Biochemist: The surface our binder covers is a patch of helices and loops on a B3/B4 tRNA-binding domain-containing protein from Pseudomonadota.

Here is the target: MRFLYSTYMQHTFPSRVTGVLELDGIRADVTVTAEVATLTARALQRLEAEAEGAFPEVRAWRRAYSTMGLKPTRYRCASEALLRRLRKGGSLPTLHPLIDLCNAASAASAIPVAVFDLHHMVGDLEVRQAKGNETYLAFSGETEVPDPDEVIFADEEGNAHARRWANRQSRISAVSAETSHALIVAEALHEGGSADVAKLMSELAGMIGNRFEVTTDMELLLSPDAIYVSKDAGESRHVG

And here is the starting design, a 67-residue minibinder: DERDELIEQLEDIAEDMQGAAKAMIKAARDPGLSPEEKREEIEELLKMFEEAFEEFMEVLEELREAR

Predicted starting complex, target first:
Amino acid sequence: MRFLYSTYMQHTFPSRVTGVLELDGIRADVTVTAEVATLTARALQRLEAEAEGAFPEVRAWRRAYSTMGLKPTRYRCASEALLRRLRKGGSLPTLHPLIDLCNAASAASAIPVAVFDLHHMVGDLEVRQAKGNETYLAFSGETEVPDPDEVIFADEEGNAHARRWANRQSRISAVSAETSHALIVAEALHEGGSADVAKLMSELAGMIGNRFEVTTDMELLLSPDAIYVSKDAGESRHVG
Amino acid sequence: DERDELIEQLEDIAEDMQGAAKAMIKAARDPGLSPEEKREEIEELLKMFEEAFEEFMEVLEELREAR
């Protein structure tokens, strides 16, 4: 499979930097509490000084939401939402060791991080404007249709794996106890984002490799037209 | 419940406004920022505050009309 951005995304958000991690051998019985505690403490320390809405990382996403015609006060990227939850409640939910690591790292870096179970993804994953005929499965179990021109993560079957770019992830590719193969995507729009994404992805790769005892495939997509190609790139769900 | 969702939205927006206001004060006092950097930072934060205030008023009106 490939992970890529449409021409619209490349042109409209040329400052975007993306980090990708791919891994296999995920297990739900992994303990990550020490890493999560360290990362969330880092995020909480930063939140003591100022609210997340003032972070340069978050402000860049709010500008992107405005560019997409979305009110930043109503639609927040995932990292901002995690930071608000952490500020209000002092901790993040415990869901799955891989999700917990990624959410904590996202809060600590103020960079949104998405985790997709690749077994529920058909073909390539493209970040693009919706056509208006895609299917998005919400965590409530309801099926929604993303609005025309809304930025989504779309597979080749027309499943939307995320809505409003980094706003909400679909239940269809959510990591579960059965997940063994995942793609992790981190995206930054702020000045200095390439260094920050590189640091985030290196830290994640190290923690994941150590705790899950797996090899990760890490790649930085530093140009707007860069494409990630999976090591299993010779195999497709649409074998004709 | 729609009323509860609107109240939560108002709380979130109020926190955004408070955060922007506190960040403006911090920028004004920051010895590491030049006068030009302070003005730029405060102007962007004020814009964020104003946008949040507009949304607060819209959601508040929805709450006033809800049963």

Structural biologist: However believable they seem, these structures and binding effects are computed, not measured. Each design is made from the running best and compared with it.

Biochemist: Does E41L, in binder helix 2, make it less effective at binding the target?

Structural biologist: No, it is predicted to be more effective, and it becomes the running best. The starting design has no reliable placement on the target, whereas this one settles into position. The leucine only grazes target R59, so its contacts hardly explain the gain.

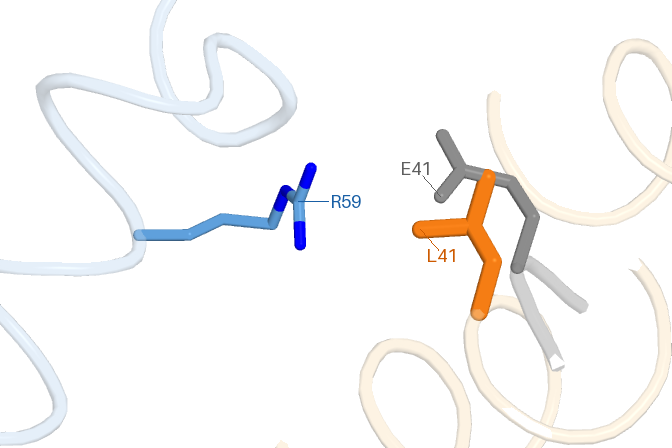
E41L beside target R59, with the old side chain in gray, the new one in orange and the target in blue. Here and below, any dashes link polar atoms that lie close in one sampled model; a bond that most other predictions lack is treated as absent in the text.

Biochemist: Is M48K expected to increase affinity?

Structural biologist: No, a large decrease is expected. The methionine, on helix 2, rests against target R59 and R62, and with lysine the binder has no dependable placement. Arginine has a hydrocarbon stem that welcomes nonpolar neighbors, but its charged tip probably repels lysine.

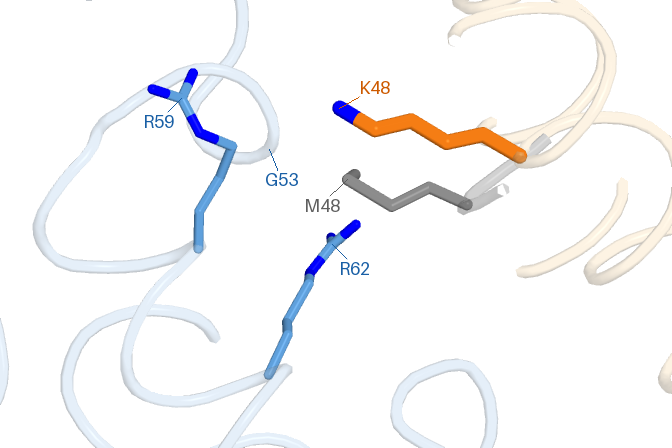
M48K with target G53, R59 and R62.

Biochemist: Quick sanity check on D16Q: gain, loss, or wash?

Structural biologist: A large predicted loss. From helix 1, binder D16 forms salt bridges with target R62, R76 and R84. Glutamine would relieve the like-charge approach to target E80, yet the binding position becomes uncertain. The attraction to the arginines apparently outweighs that repulsion.

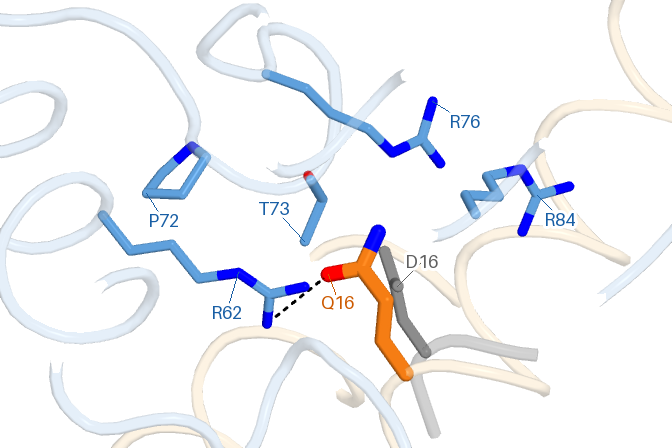
D16Q among target R62, P72, T73, R76 and R84.

Biochemist: Does K26F/E55Y render the binder less effective?

Structural biologist: Yes, far less, by prediction. Binder K26, on helix 1, pairs with target E50 and hydrogen-bonds to the backbone of target A49. Binder E55, on helix 2, bridges to target K71 and R74. With aromatics replacing those charges, no convincing complex emerges. Lost charge pairing is a plausible cause, but neither edit can be singled out.

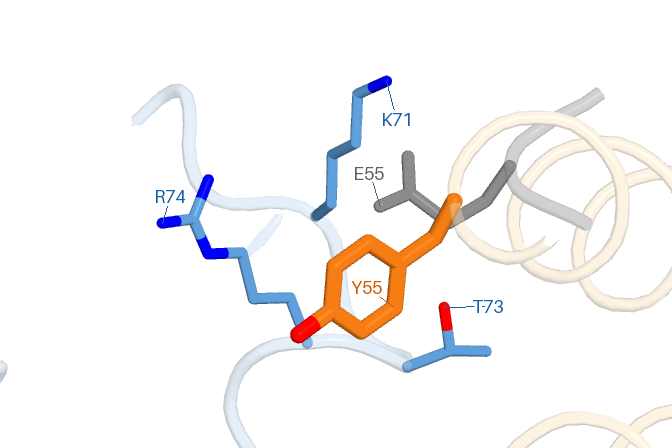
E55Y with target K71, T73 and R74.

Biochemist: Should we expect E58W to raise affinity?

Structural biologist: No, expect a steep drop. The glutamate on helix 2 makes a salt bridge with K71 in a target loop, and with tryptophan the binder cannot be placed reliably. A bulky neutral ring seems a poor substitute for that pairing. The running best still carries only E41L.

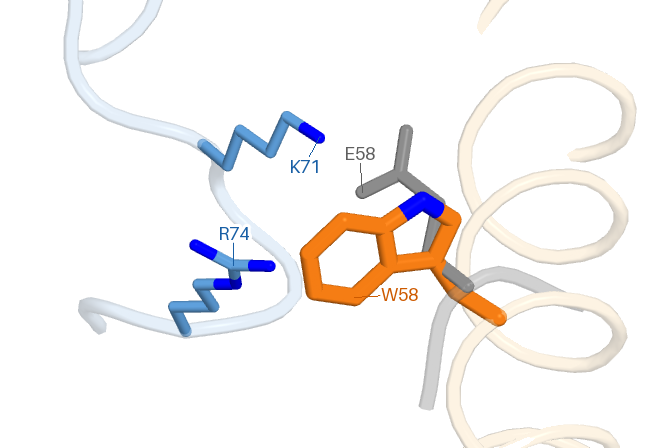
E58W near target K71 and R74.

Biochemist: And M48F: gain, loss, or wash?

Structural biologist: A predicted gain, and it is carried forward. Where methionine lies against target R59 and R62, phenylalanine keeps R62 and reaches P72 and T73 in the target loop. Taken with the lysine result, this suggests that the site prefers a nonpolar side chain, and that a broad ring fills it better than a flexible chain.

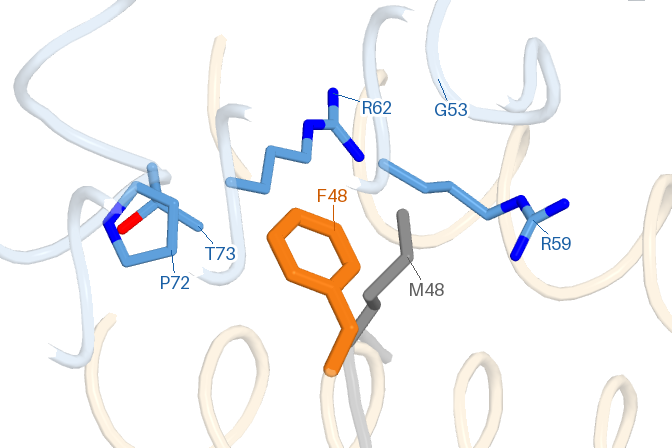
M48F among target G53, R59, R62, P72 and T73.

Biochemist: Does E55D make binding less effective?

Structural biologist: No, it is modelled as about equally effective. In the current running best, binder E55 only brushes target K71, T73 and R74. Aspartate makes a salt bridge with K71, hydrogen-bonds to T73 and leans on R74. Those closer contacts bring no clear benefit, so either acid may serve. Glutamate stays.

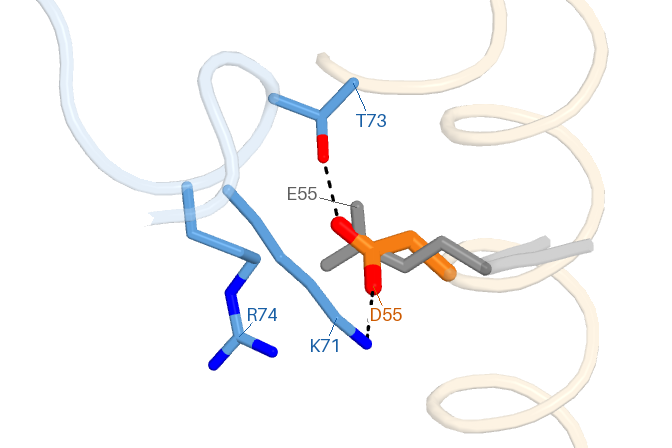
E55D beside target K71, T73 and R74.

Biochemist: Is Q9Y/A20F expected to increase affinity?

Structural biologist: Yes, an increase is expected, and both edits join the running best. Neither original residue on helix 1 has a lasting contact. Now the tyrosine lies against target R74, and the phenylalanine against target G53 and R62. Rings can stack on arginine, and glycine leaves room for them, which may explain the gain, though either edit could be responsible. Elsewhere, binder L45 meets target A54, and binder F48 trades target P72 and T73 for R59.

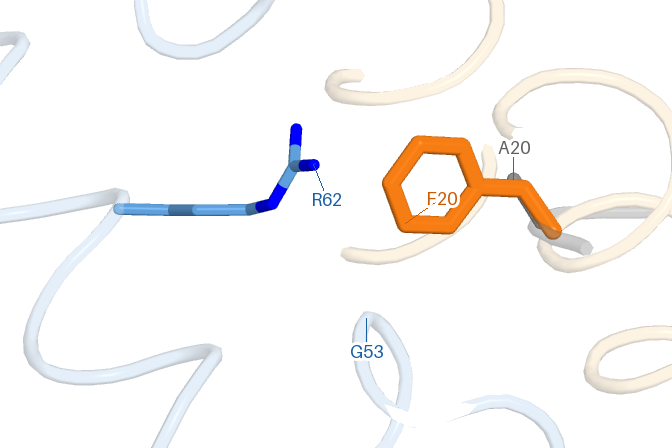
A20F with target G53 and R62.

Biochemist: Quick check on G19A/E51F: gain, loss, or wash?

Structural biologist: A heavy loss in the predictions. Beforehand, G19 on binder helix 1 skims target A51, while E51 on binder helix 2 skims target S66, P72 and T73. Afterward the binder sits differently, with the alanine just reaching target S140 and E142 and the phenylalanine against target R85. Added bulk or lost charge might disfavor the earlier arrangement, but such faint original contacts cannot settle it.

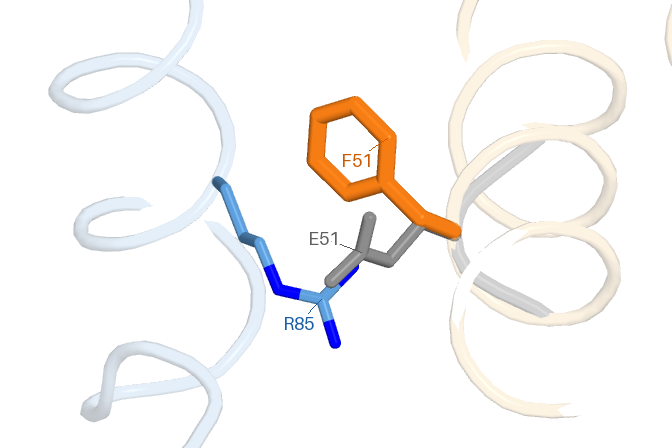
E51F by target R85, with the old binder superimposed on the new pose.

Biochemist: Does K26R leave the binder less effective?

Structural biologist: No, predicted binding is about the same, so lysine stays. Arginine preserves both the salt bridge to target E50 and the hydrogen bond to the backbone of target A49. Either positive side chain appears able to do this job.

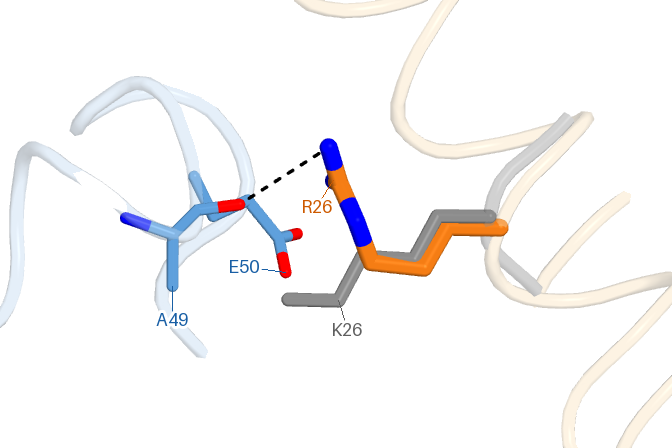
K26R beside target A49 and E50.

Biochemist: Is L41E expected to strengthen binding?

Structural biologist: Yes, stronger binding is expected, and this return to the starting residue becomes the running best. Leucine by now rests against target R59, and glutamate makes a salt bridge there instead. Binder Y9 also gains a hydrogen bond to target T73, binder E15 a salt bridge to target R87, and binder L45 contact with R59, while binder E44 loses its packing against target R63. Since the opposite edit helps the starting design, context evidently matters. Perhaps glutamate pays off only once the added aromatics seat the binder.

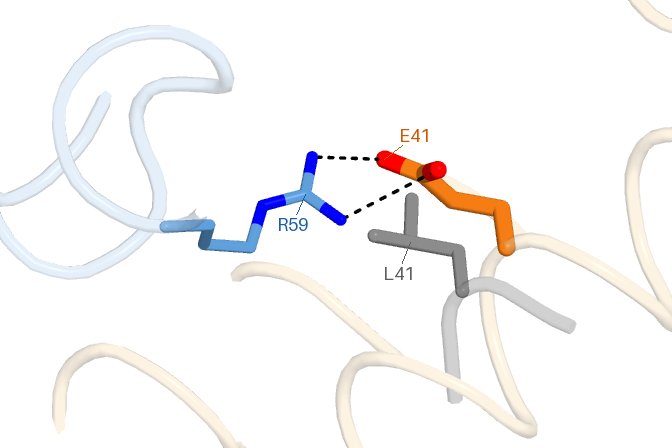
L41E next to target R59.

Biochemist: What about A52Q: gain, loss, or wash?

Structural biologist: A predicted loss. The alanine on helix 2 hardly reaches target T73, whereas glutamine hydrogen-bonds to it, as binder D16 now does too. But binder Y9 loses its own bond to T73, and binder D12 loses a backbone hydrogen bond to target R84 and a salt bridge to target K88. The longer side chain seems to buy a local contact by disturbing more useful ones.

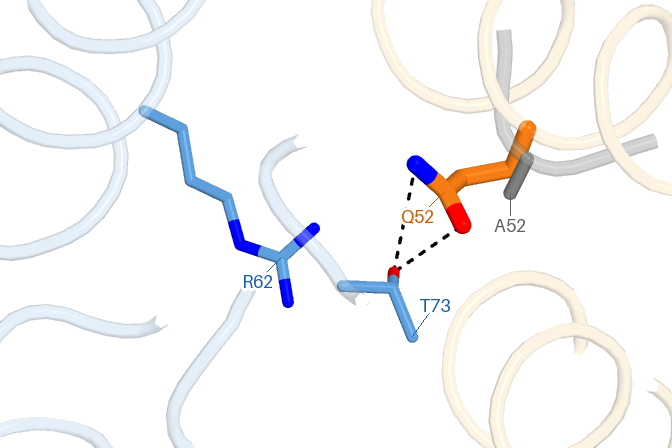
A52Q with target R62 and T73.

Biochemist: Does D12G/K26E render the binder less effective?

Structural biologist: Yes, it is predicted to be much less effective. On helix 1, binder D12 bridges to target R84 and K88, while glycine merely brushes target R76 and R84. Reversing the charge at binder position 26 ends its pairing with target E50. Binder D16 also loses target R84, and binder F20 loses target R62. Broken salt bridges, repulsion and a helix loosened by glycine could all contribute, and the edits cannot be separated.

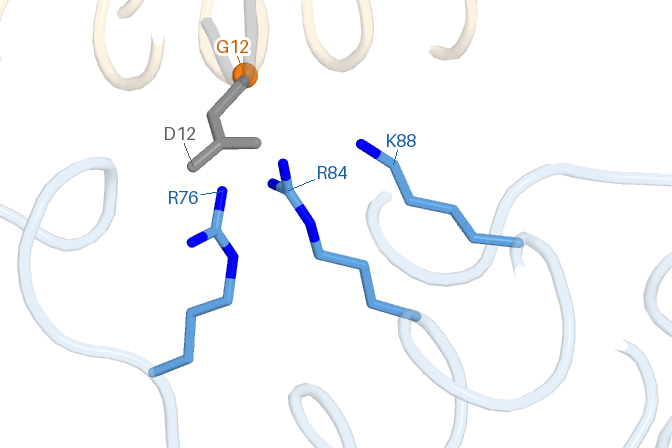
D12G near target R76, R84 and K88.

Biochemist: Is E15D/E44D expected to raise affinity?

Structural biologist: Yes, a rise is expected, and both edits are kept. On helix 1, binder D15 retains salt bridges to target R84 and R87, but gives up K88 and sits near the like charge of target E52. On helix 2, binder D44 bridges to target R59 and R63, just as glutamate does. These contacts do not explain the gain. Shorter side chains may sacrifice less freedom on binding, but that is conjecture, and neither edit is tested alone.

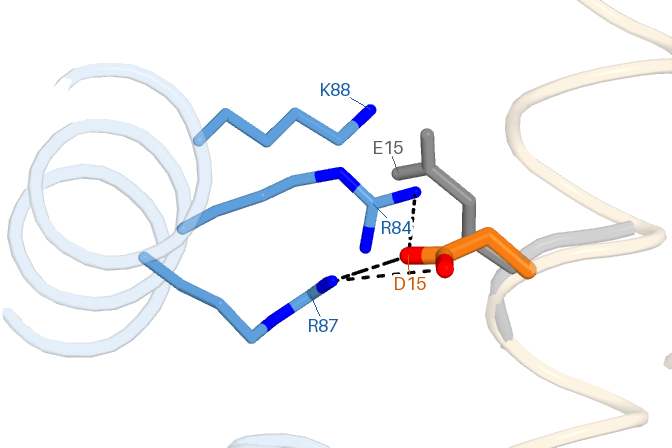
E15D with target R84, R87 and K88.

Biochemist: Sanity check on R64I: gain, loss, or wash?

Structural biologist: A wash, as modelled, so the running best stands. Near the end of helix 2, neither arginine nor isoleucine keeps in contact with the target, which is presumably why such different chemistry matters so little.

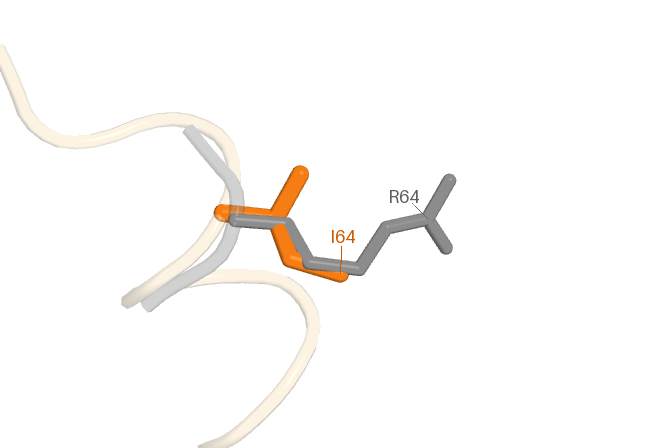
R64I, with no target residue close enough to draw.

Biochemist: Which design is best overall?

Structural biologist: The one carrying Q9Y/E15D/A20F/E44D/M48F, with position 41 back at glutamate. It is predicted to bind far better than the start, and its interface is modelled with confidence.

Its sequence is: DERDELIEYLEDIADDMQGFAKAMIKAARDPGLSPEEKREEIEDLLKFFEEAFEEFMEVLEELREAR

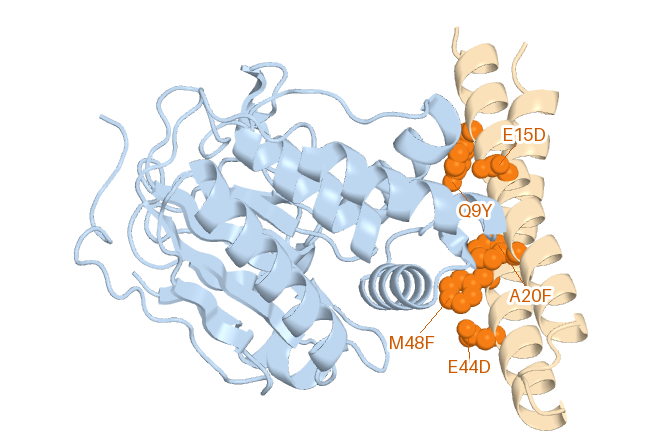
The final complex, with the target in pale blue, the binder in pale orange and side chains that differ from the start as orange spheres.

Biochemist: So what does this target want from a binder?

Structural biologist: The predictions favor acids facing its arginines and lysines. On binder helix 1, D12 pairs with target R84 and K88, D15 with target R84 and R87, and D16 with target R62, R76 and R84. On binder helix 2, E41 and D44 meet target R59, with D44 also reaching target R63, while E55 and E58 meet target K71, with E55 also reaching target R74.

They also favor nonpolar packing among those charges: aromatics at binder positions 9, 20 and 48, lying against target arginines and supported by binder A23 and L45. Of the rings, only F48 shows its benefit in isolation. Binder E51 adds a hydrogen bond to target S66. Lysine or arginine seems the safer choice at binder position 26, although it is not among the final contacts.

They disfavor removing the acid at binder position 16 or 58, putting lysine at 48, or enlarging 52 to glutamine. Aromatics appear to suit positions that start out uncharged, since every design here that swaps an interface acid for a ring is predicted to bind far worse.